Nanobody design against a periplasmic mercury ion-binding protein

The nanobody covered an acidic surface of the periplasmic mercury ion-binding protein from Pseudomonadota, made up of a helical stretch with an exposed phenylalanine and the loops beside it. Every structure here was modelled, and every gain or loss in binding is a model's estimate of interface quality, not a measurement.

Target sequence: MKNLILIMSMFISFGVTAAEKTVTLDVPGMFCPTCPITVKKSLINVDGVKDVKVSLKDKTAIVTYEDEAADVEDLTFATENSGYPSTVRK

Starting nanobody: DVQLQASGGGSVQAGGSLRLSCVASQNLSSNNLMGWYRQVPGSQRERVALIQGGRTRYAGSVEGRFTISRDNAKNSIYLQMNNLKPEDSAVYYCRATRGRMYWGQGTQVTVSS

Co-folded model of the target and the binder:
């Protein structure tokens, strides 16, 4: 019976109104083993960013952020300013 | 916490110029991201210009015609809008980020043919 877990999940979700969003950025300029460190640092320093996962293999950054504090253009602006222009993947 | 007051909107003929101003109620450093956005009724608000740490970015439709600038002594940013087109007609909003986004009241820009 999963009804208690469902009820607890509904109550836990009730108080949370923060709009966290996740977006994938394409970062084609990451060619070096240390490039992901710079990209991650540029993104984590953006106000409202909560998590950044960078893949050198896929040349992507997956960013979790608070909608109230940042928008996606803040993210692409930050990577561009660090020397790694990026675009939002759909 | 941060209050923003936008001003300088108005009506102008196509090809004309306007300068928007936005004053912040608290001191902001050059590292705080600021910008101008615009919205036409029925559309989403779109970014016009961003400024942070001496770096700027513009929407492609305004690049070469609009200039964002910052005067830290006056806690202000500006948007110089030259060669205005009817497509630039919108409500313009300033934004500042300091831990969260803060928005100014809109100022209307109307460009007639």

Residues are numbered sequentially along each chain, not by an antibody scheme. On the target's helix, Phe77 lay against the binder's Leu33 in CDR1 and Leu50, Gln52, Arg55 and Arg57 in CDR2. The binder's Arg47, Arg57 and Arg95 formed salt bridges with the target's Glu73, Glu80 and the Asp71/Asp74 pair, respectively. CDR3 also reached the target loops at Asp47 and Glu68 to Ala70. Each candidate was built on and compared with the working design, the best so far.

Candidate 1. T97D with G99N was predicted to weaken binding greatly. In CDR3, Thr97 had rested against the target's Asp47 while the backbone of Gly99 hydrogen-bonded to it. The variant could not be placed reliably, but an aspartate so near Asp47 would plausibly be repelled.

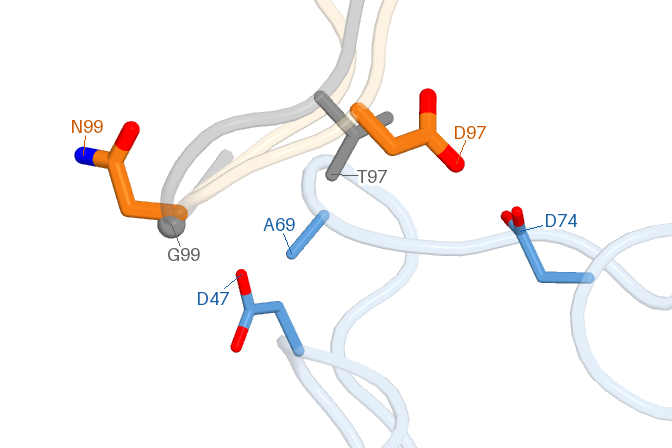
T97D and G99N near target Asp47, Ala69 and Asp74, with old side chains in gray, new ones in orange and target residues in blue. In every panel, a dashed line is a polar contact in that particular model; the text follows the consensus of the predictions, so the two can differ.

Candidate 2. Q52Y with R55F was computed to be favorable, and the pair became part of the working design. Both CDR2 positions kept their partners: Tyr52 lay against the target's Phe77, and Phe55 against Phe77 and Asn81. Arg55 had made no salt bridge, so an aromatic ring may have suited this patch better, although the contribution of each change could not be separated.

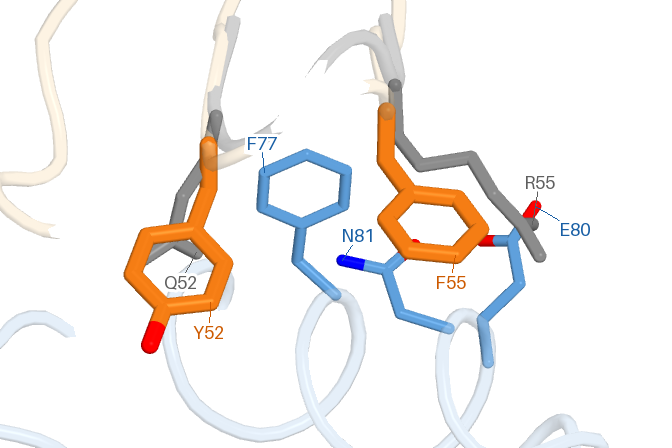
R55F and Q52Y with target Phe77, Glu80 and Asn81.

Candidate 3. I51L with T56Y was inferior by the score and was dropped. These CDR2 positions only grazed the target's Phe77, before and after. The larger tyrosine gained no packing, and the contacts did not explain the decline.

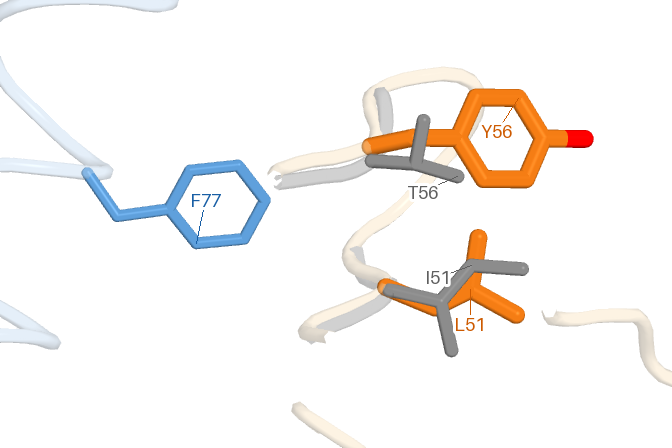
I51L and T56Y with target Phe77.

Candidate 4. T97R with G99R was expected to give a much weaker binder. No trustworthy complex emerged to show what became of the packing and backbone hydrogen bond at the target's Asp47. Positive charge had now fared badly here as well as negative, suggesting that limited room or the loss of glycine mattered more than charge.

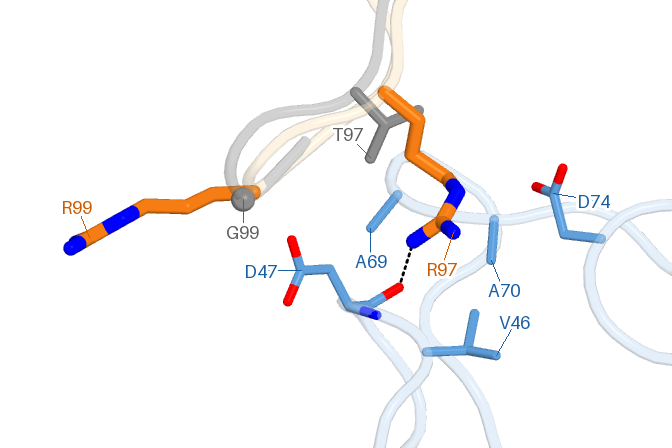
T97R and G99R with target Val46, Asp47, Ala69, Ala70 and Asp74.

Candidate 5. Y52P with R100Y was computed to be highly unfavorable, leaving the binding mode uncertain. In the working design, Tyr52 contacted the target's Phe77 and CDR3's Arg100 formed a salt bridge with Glu68. Tyrosine cannot supply that charge, and proline may have distorted CDR2; either could have been responsible.

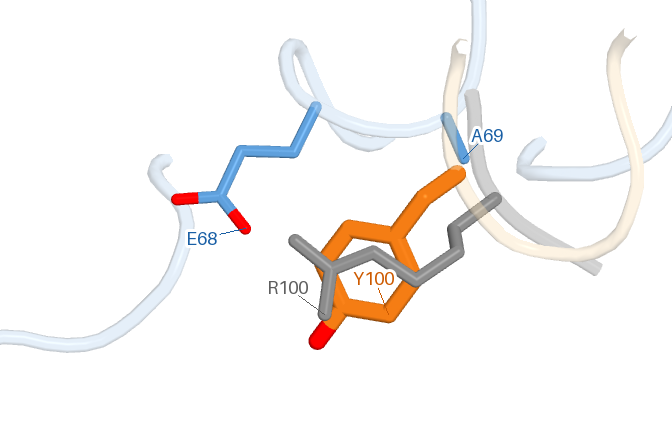
R100Y with target Glu68 and Ala69.

Candidate 6. T56I with G99L was expected to hurt badly. Ile56 remained at the fringe of the target's Phe77, and Leu99 kept the backbone hydrogen bond to Asp47, but the neighboring Arg100 lost its salt bridge with Glu68. Glycine permits backbone shapes that other residues resist, so replacing it may have shifted the CDR3 tip.

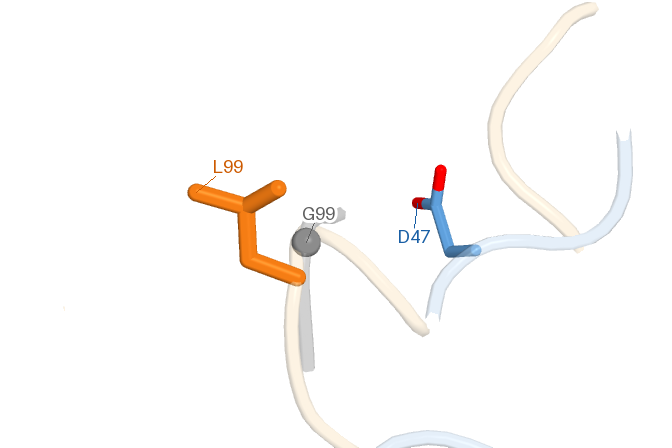
G99L with target Asp47.

Candidate 7. R98Y with G99D was far inferior by the score, and its position on the target was unresolved. Arg98 had only brushed the target's Asp47, whereas Gly99 had hydrogen-bonded to it. The pair removed a positive charge and added a negative one beside that carboxylate, and once again sacrificed the glycine.

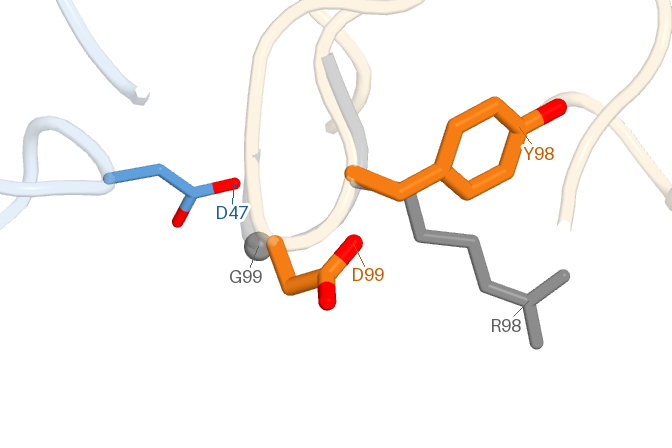
G99D and R98Y, laid onto the earlier design's pose, with target Asp47.

Candidate 8. T56Y with R57H was predicted to weaken binding sharply. Arg57 in CDR2 had hydrogen-bonded to the target's Thr76 and to the backbone of Glu73 and Thr76, packed against Thr76 and Phe77, and formed a salt bridge with Glu80. The shorter, mostly neutral histidine kept only the Phe77 contact. That loss probably accounted for much of the decline, since Tyr56 stayed peripheral.

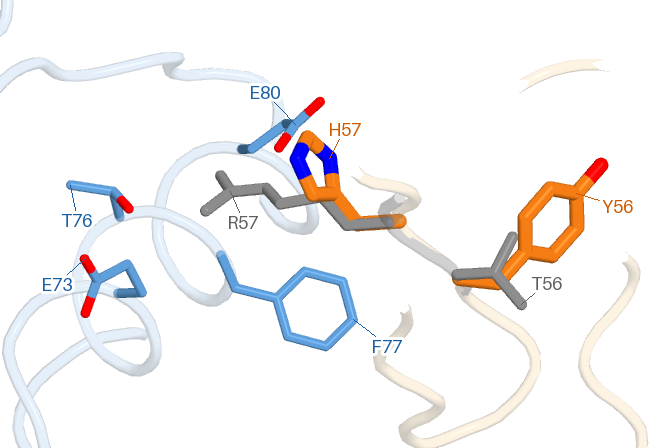
R57H and T56Y with target Glu73, Thr76, Phe77 and Glu80.

Candidate 9. L50Q with Y52P was computed to be very unfavorable. Both original CDR2 side chains had lain against the target's Phe77, and the model found no dependable arrangement without them. Polar glutamine would be a poorer neighbor for the ring than leucine, but the proline, shared with candidate 5, might have been enough by itself.

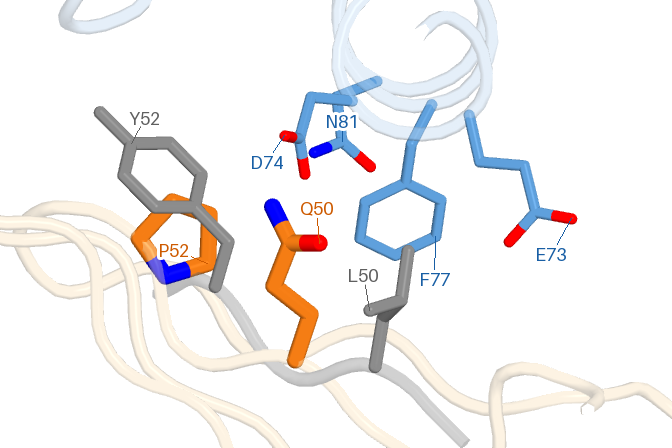
L50Q and Y52P with target Glu73, Asp74, Phe77 and Asn81.

Candidate 10. L50Y with R98L was expected to make a far weaker binder, and it did not dock convincingly. Tyrosine may have been too bulky for the space Leu50 filled beside the target's Phe77. The loss of Arg98's charge near Asp47 was another possible cause, though that contact had been marginal.

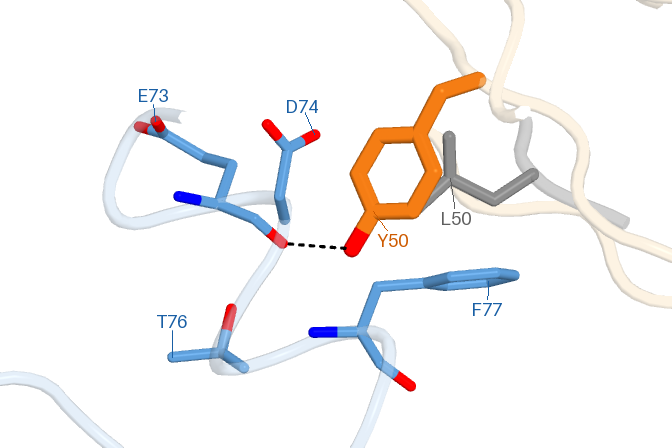
L50Y with target Glu73, Asp74, Thr76 and Phe77.

Candidate 11. R98K with M101Y was expected to hurt severely. Met101 in CDR3 had lain along the target's Glu68 and Ala69, with a hydrogen bond between its backbone and that of Glu68. The variant's placement was too uncertain to read. Since Lys98 preserved the charge at a peripheral position, the rigid ring at 101 seemed the likelier obstacle.

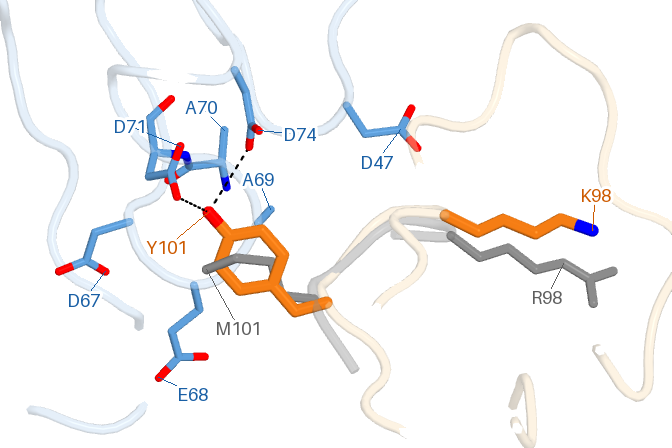
M101Y and R98K with target Asp47, Asp67, Glu68, Ala69, Ala70, Asp71 and Asp74.

Candidate 12. T97V with M101K was predicted to strengthen binding, and both changes were carried forward. Valine, similar in shape to threonine, still rested against the target's Asp47. Lys101 kept methionine's contacts with Glu68 and Ala69, and added a hydrogen bond to the Asp67 backbone along with packing and a salt bridge at Asp71. A flexible chain with a positive tip suited this acidic loop and probably drove the gain, though neither change was tested alone.

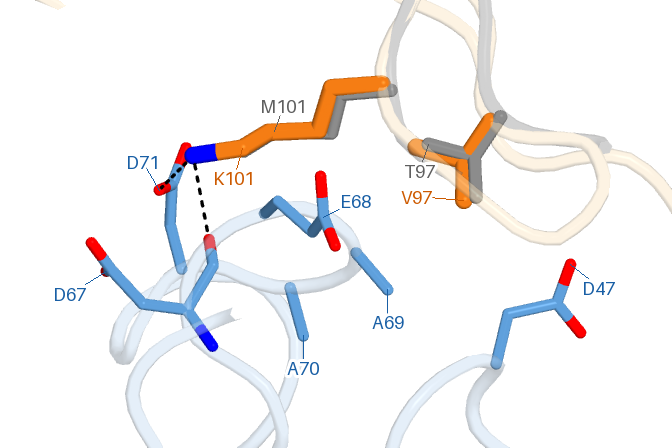
M101K and T97V with target Asp47, Asp67, Glu68, Ala69, Ala70 and Asp71.

Candidate 13. F55W with R57I scored as markedly inferior, with no well-defined complex. Isoleucine could not reproduce Arg57's side-chain hydrogen bonding or its salt bridge with the target's Glu80. This obscured whether tryptophan could have taken Phe55's place against Phe77 and Asn81.

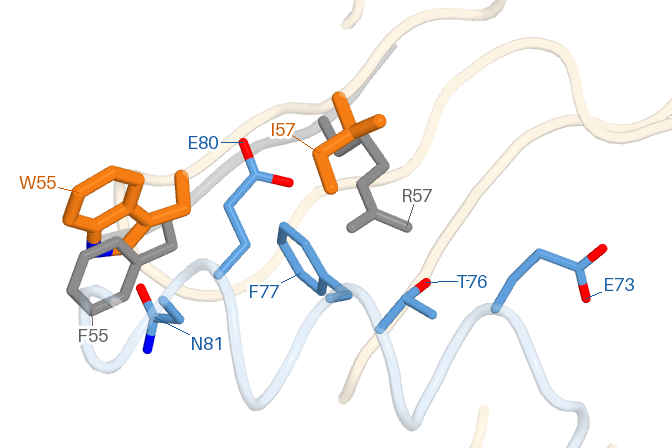
R57I and F55W with target Glu73, Thr76, Phe77, Glu80 and Asn81.

Candidate 14. T56Y with R57Y was computed to be strongly unfavorable. The model could not settle on an orientation for the nanobody. Position 56 had contributed little contact, so the more plausible cause was at 57, where a neutral ring could not stand in for arginine's polar network with the target's Glu73, Thr76 and Glu80.

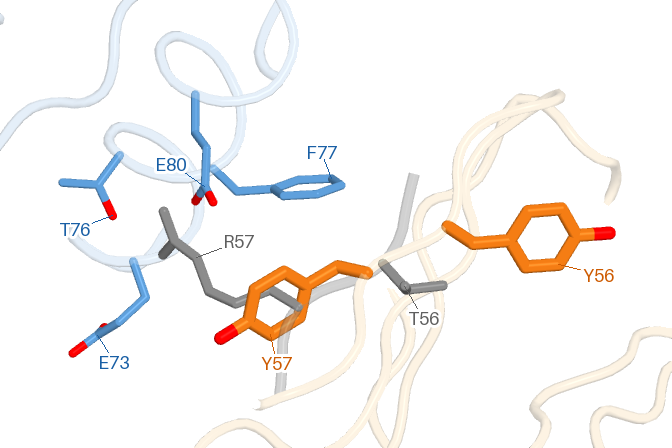
R57Y and T56Y with target Glu73, Thr76, Phe77 and Glu80.

Candidate 15. Y52Q with G53N was superior by the score and became the working design. The restored Gln52 only skimmed the target's Phe77, where tyrosine had packed against it, and CDR2 position 53 had no consistent target contact as either residue. The contacts offered no explanation, though an effect on loop shape was possible. Tyr52 was evidently dispensable in this setting.

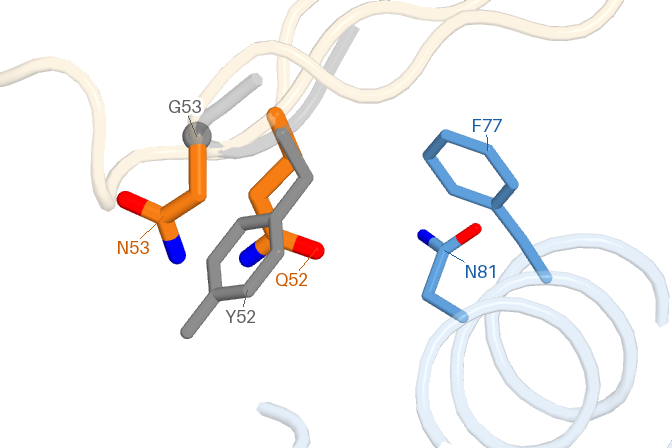
Y52Q and G53N with target Phe77 and Asn81.

Candidate 16. F55M with R98N was predicted to leave binding about the same and was not adopted. Met55 kept contact with the target's Asn81 but lost Phe77, while Asn98, like arginine, hardly met Asp47. Unless the two effects cancelled, neither the ring at 55 nor the charge at 98 was essential. This pointed toward the accompanying changes as the trouble in candidates 7, 10 and 11.

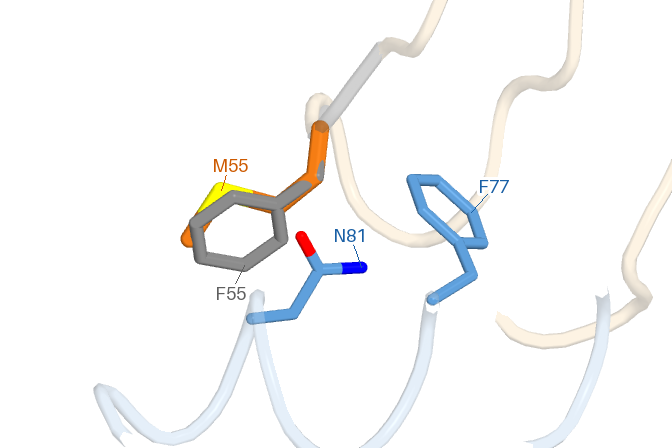
F55M with target Phe77 and Asn81.

Candidate 17. R57K with K101H was expected to yield a substantially weaker binder. Lys57 kept the salt bridge with the target's Glu80 and the packing against Phe77, but lost the hydrogen bonds to Glu73 and Thr76. His101 still hydrogen-bonded to the backbone of Asp67 and Glu68 and gained contact with Ala70, but gave up the Asp71 salt bridge. Both losses may have counted; at 57, charge alone did not reproduce the contacts of arginine's branched guanidinium group.

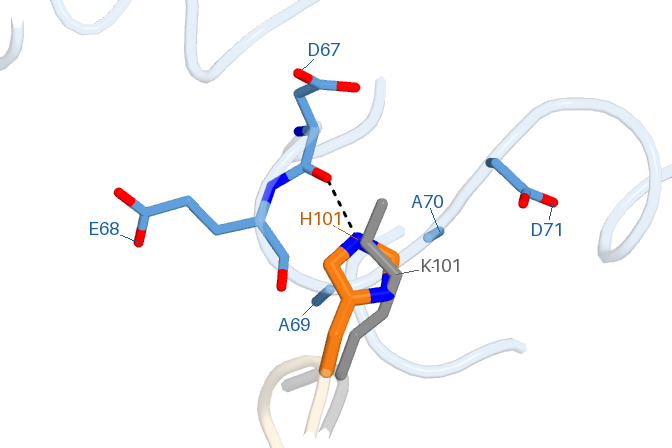
K101H with target Asp67, Glu68, Ala69, Ala70 and Asp71.

Candidate 18. F55V with R57G was predicted to weaken binding greatly. Val55 contacted the target's Asn81 but no longer Phe77, and Gly57 was left with only a faint touch on Phe77. The framework's Arg47 also lost its salt bridge with Glu73, while Lys101 gained contact with Ala70. Because Met55 had shed the same Phe77 contact without a net penalty, the missing arginine was the likelier cause.

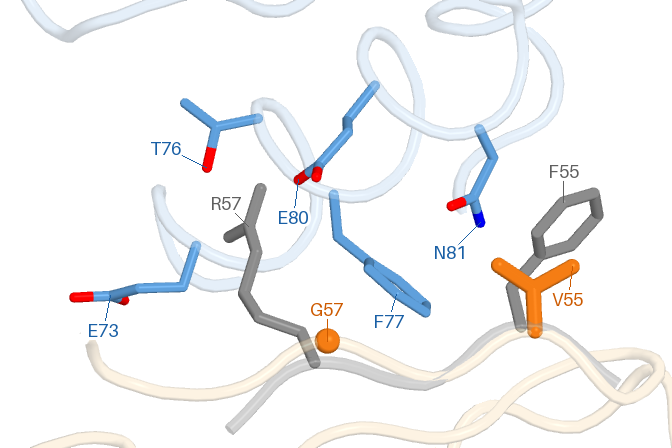
R57G and F55V with target Glu73, Thr76, Phe77, Glu80 and Asn81.

The best design was candidate 15, which differed from the start by G53N, R55F, T97V and M101K, with position 52 back at glutamine. It was expected to be a much stronger binder than the starting nanobody, and its interface was modelled with confidence.

Final nanobody: DVQLQASGGGSVQAGGSLRLSCVASQNLSSNNLMGWYRQVPGSQRERVALIQNGFTRYAGSVEGRFTISRDNAKNSIYLQMNNLKPEDSAVYYCRAVRGRKYWGQGTQVTVSS

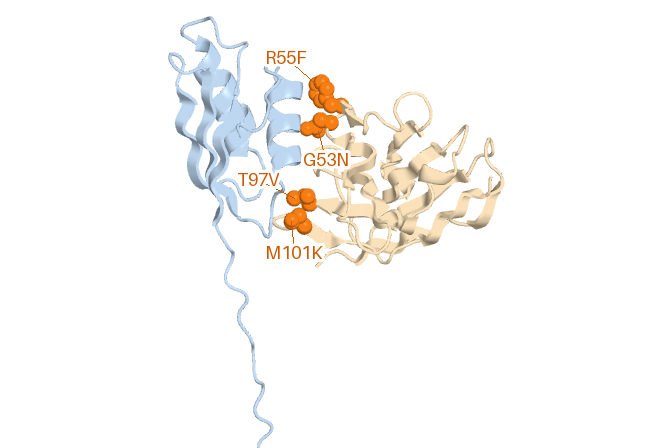
The whole final complex, with the target in pale blue, the binder in pale orange and the side chains that differ from the start as orange spheres.

For this target, the predictions favored nonpolar packing around Phe77, with positive side chains placed to meet the surrounding carboxylates. The binder's Leu33, Leu50 and Phe55 supplied the packing, and methionine appeared tolerable at 55. Arg57 had the strongest support, joining the target's Glu73, Thr76, Phe77 and Glu80: every candidate that replaced it, even with lysine, was computed to be far worse. The binder's Arg47, Arg95, Arg100 and Lys101 paired with the target's Glu73, Asp71/Asp74, Glu68 and Asp71, respectively, although Arg47 and Arg95, like Leu33, were never varied. Near the target's Asp47, the predictions favored a compact, uncharged residue at 97 and glycine at 99.

They argued against replacing Arg57 or Gly99, and against proline at 52, glutamine or tyrosine at 50, and rings at 100 or 101. No candidate with a larger side chain at 56 was predicted to help. Because all changes came in pairs, these preferences remain inferences, firmest where different substitutions repeated the same outcome.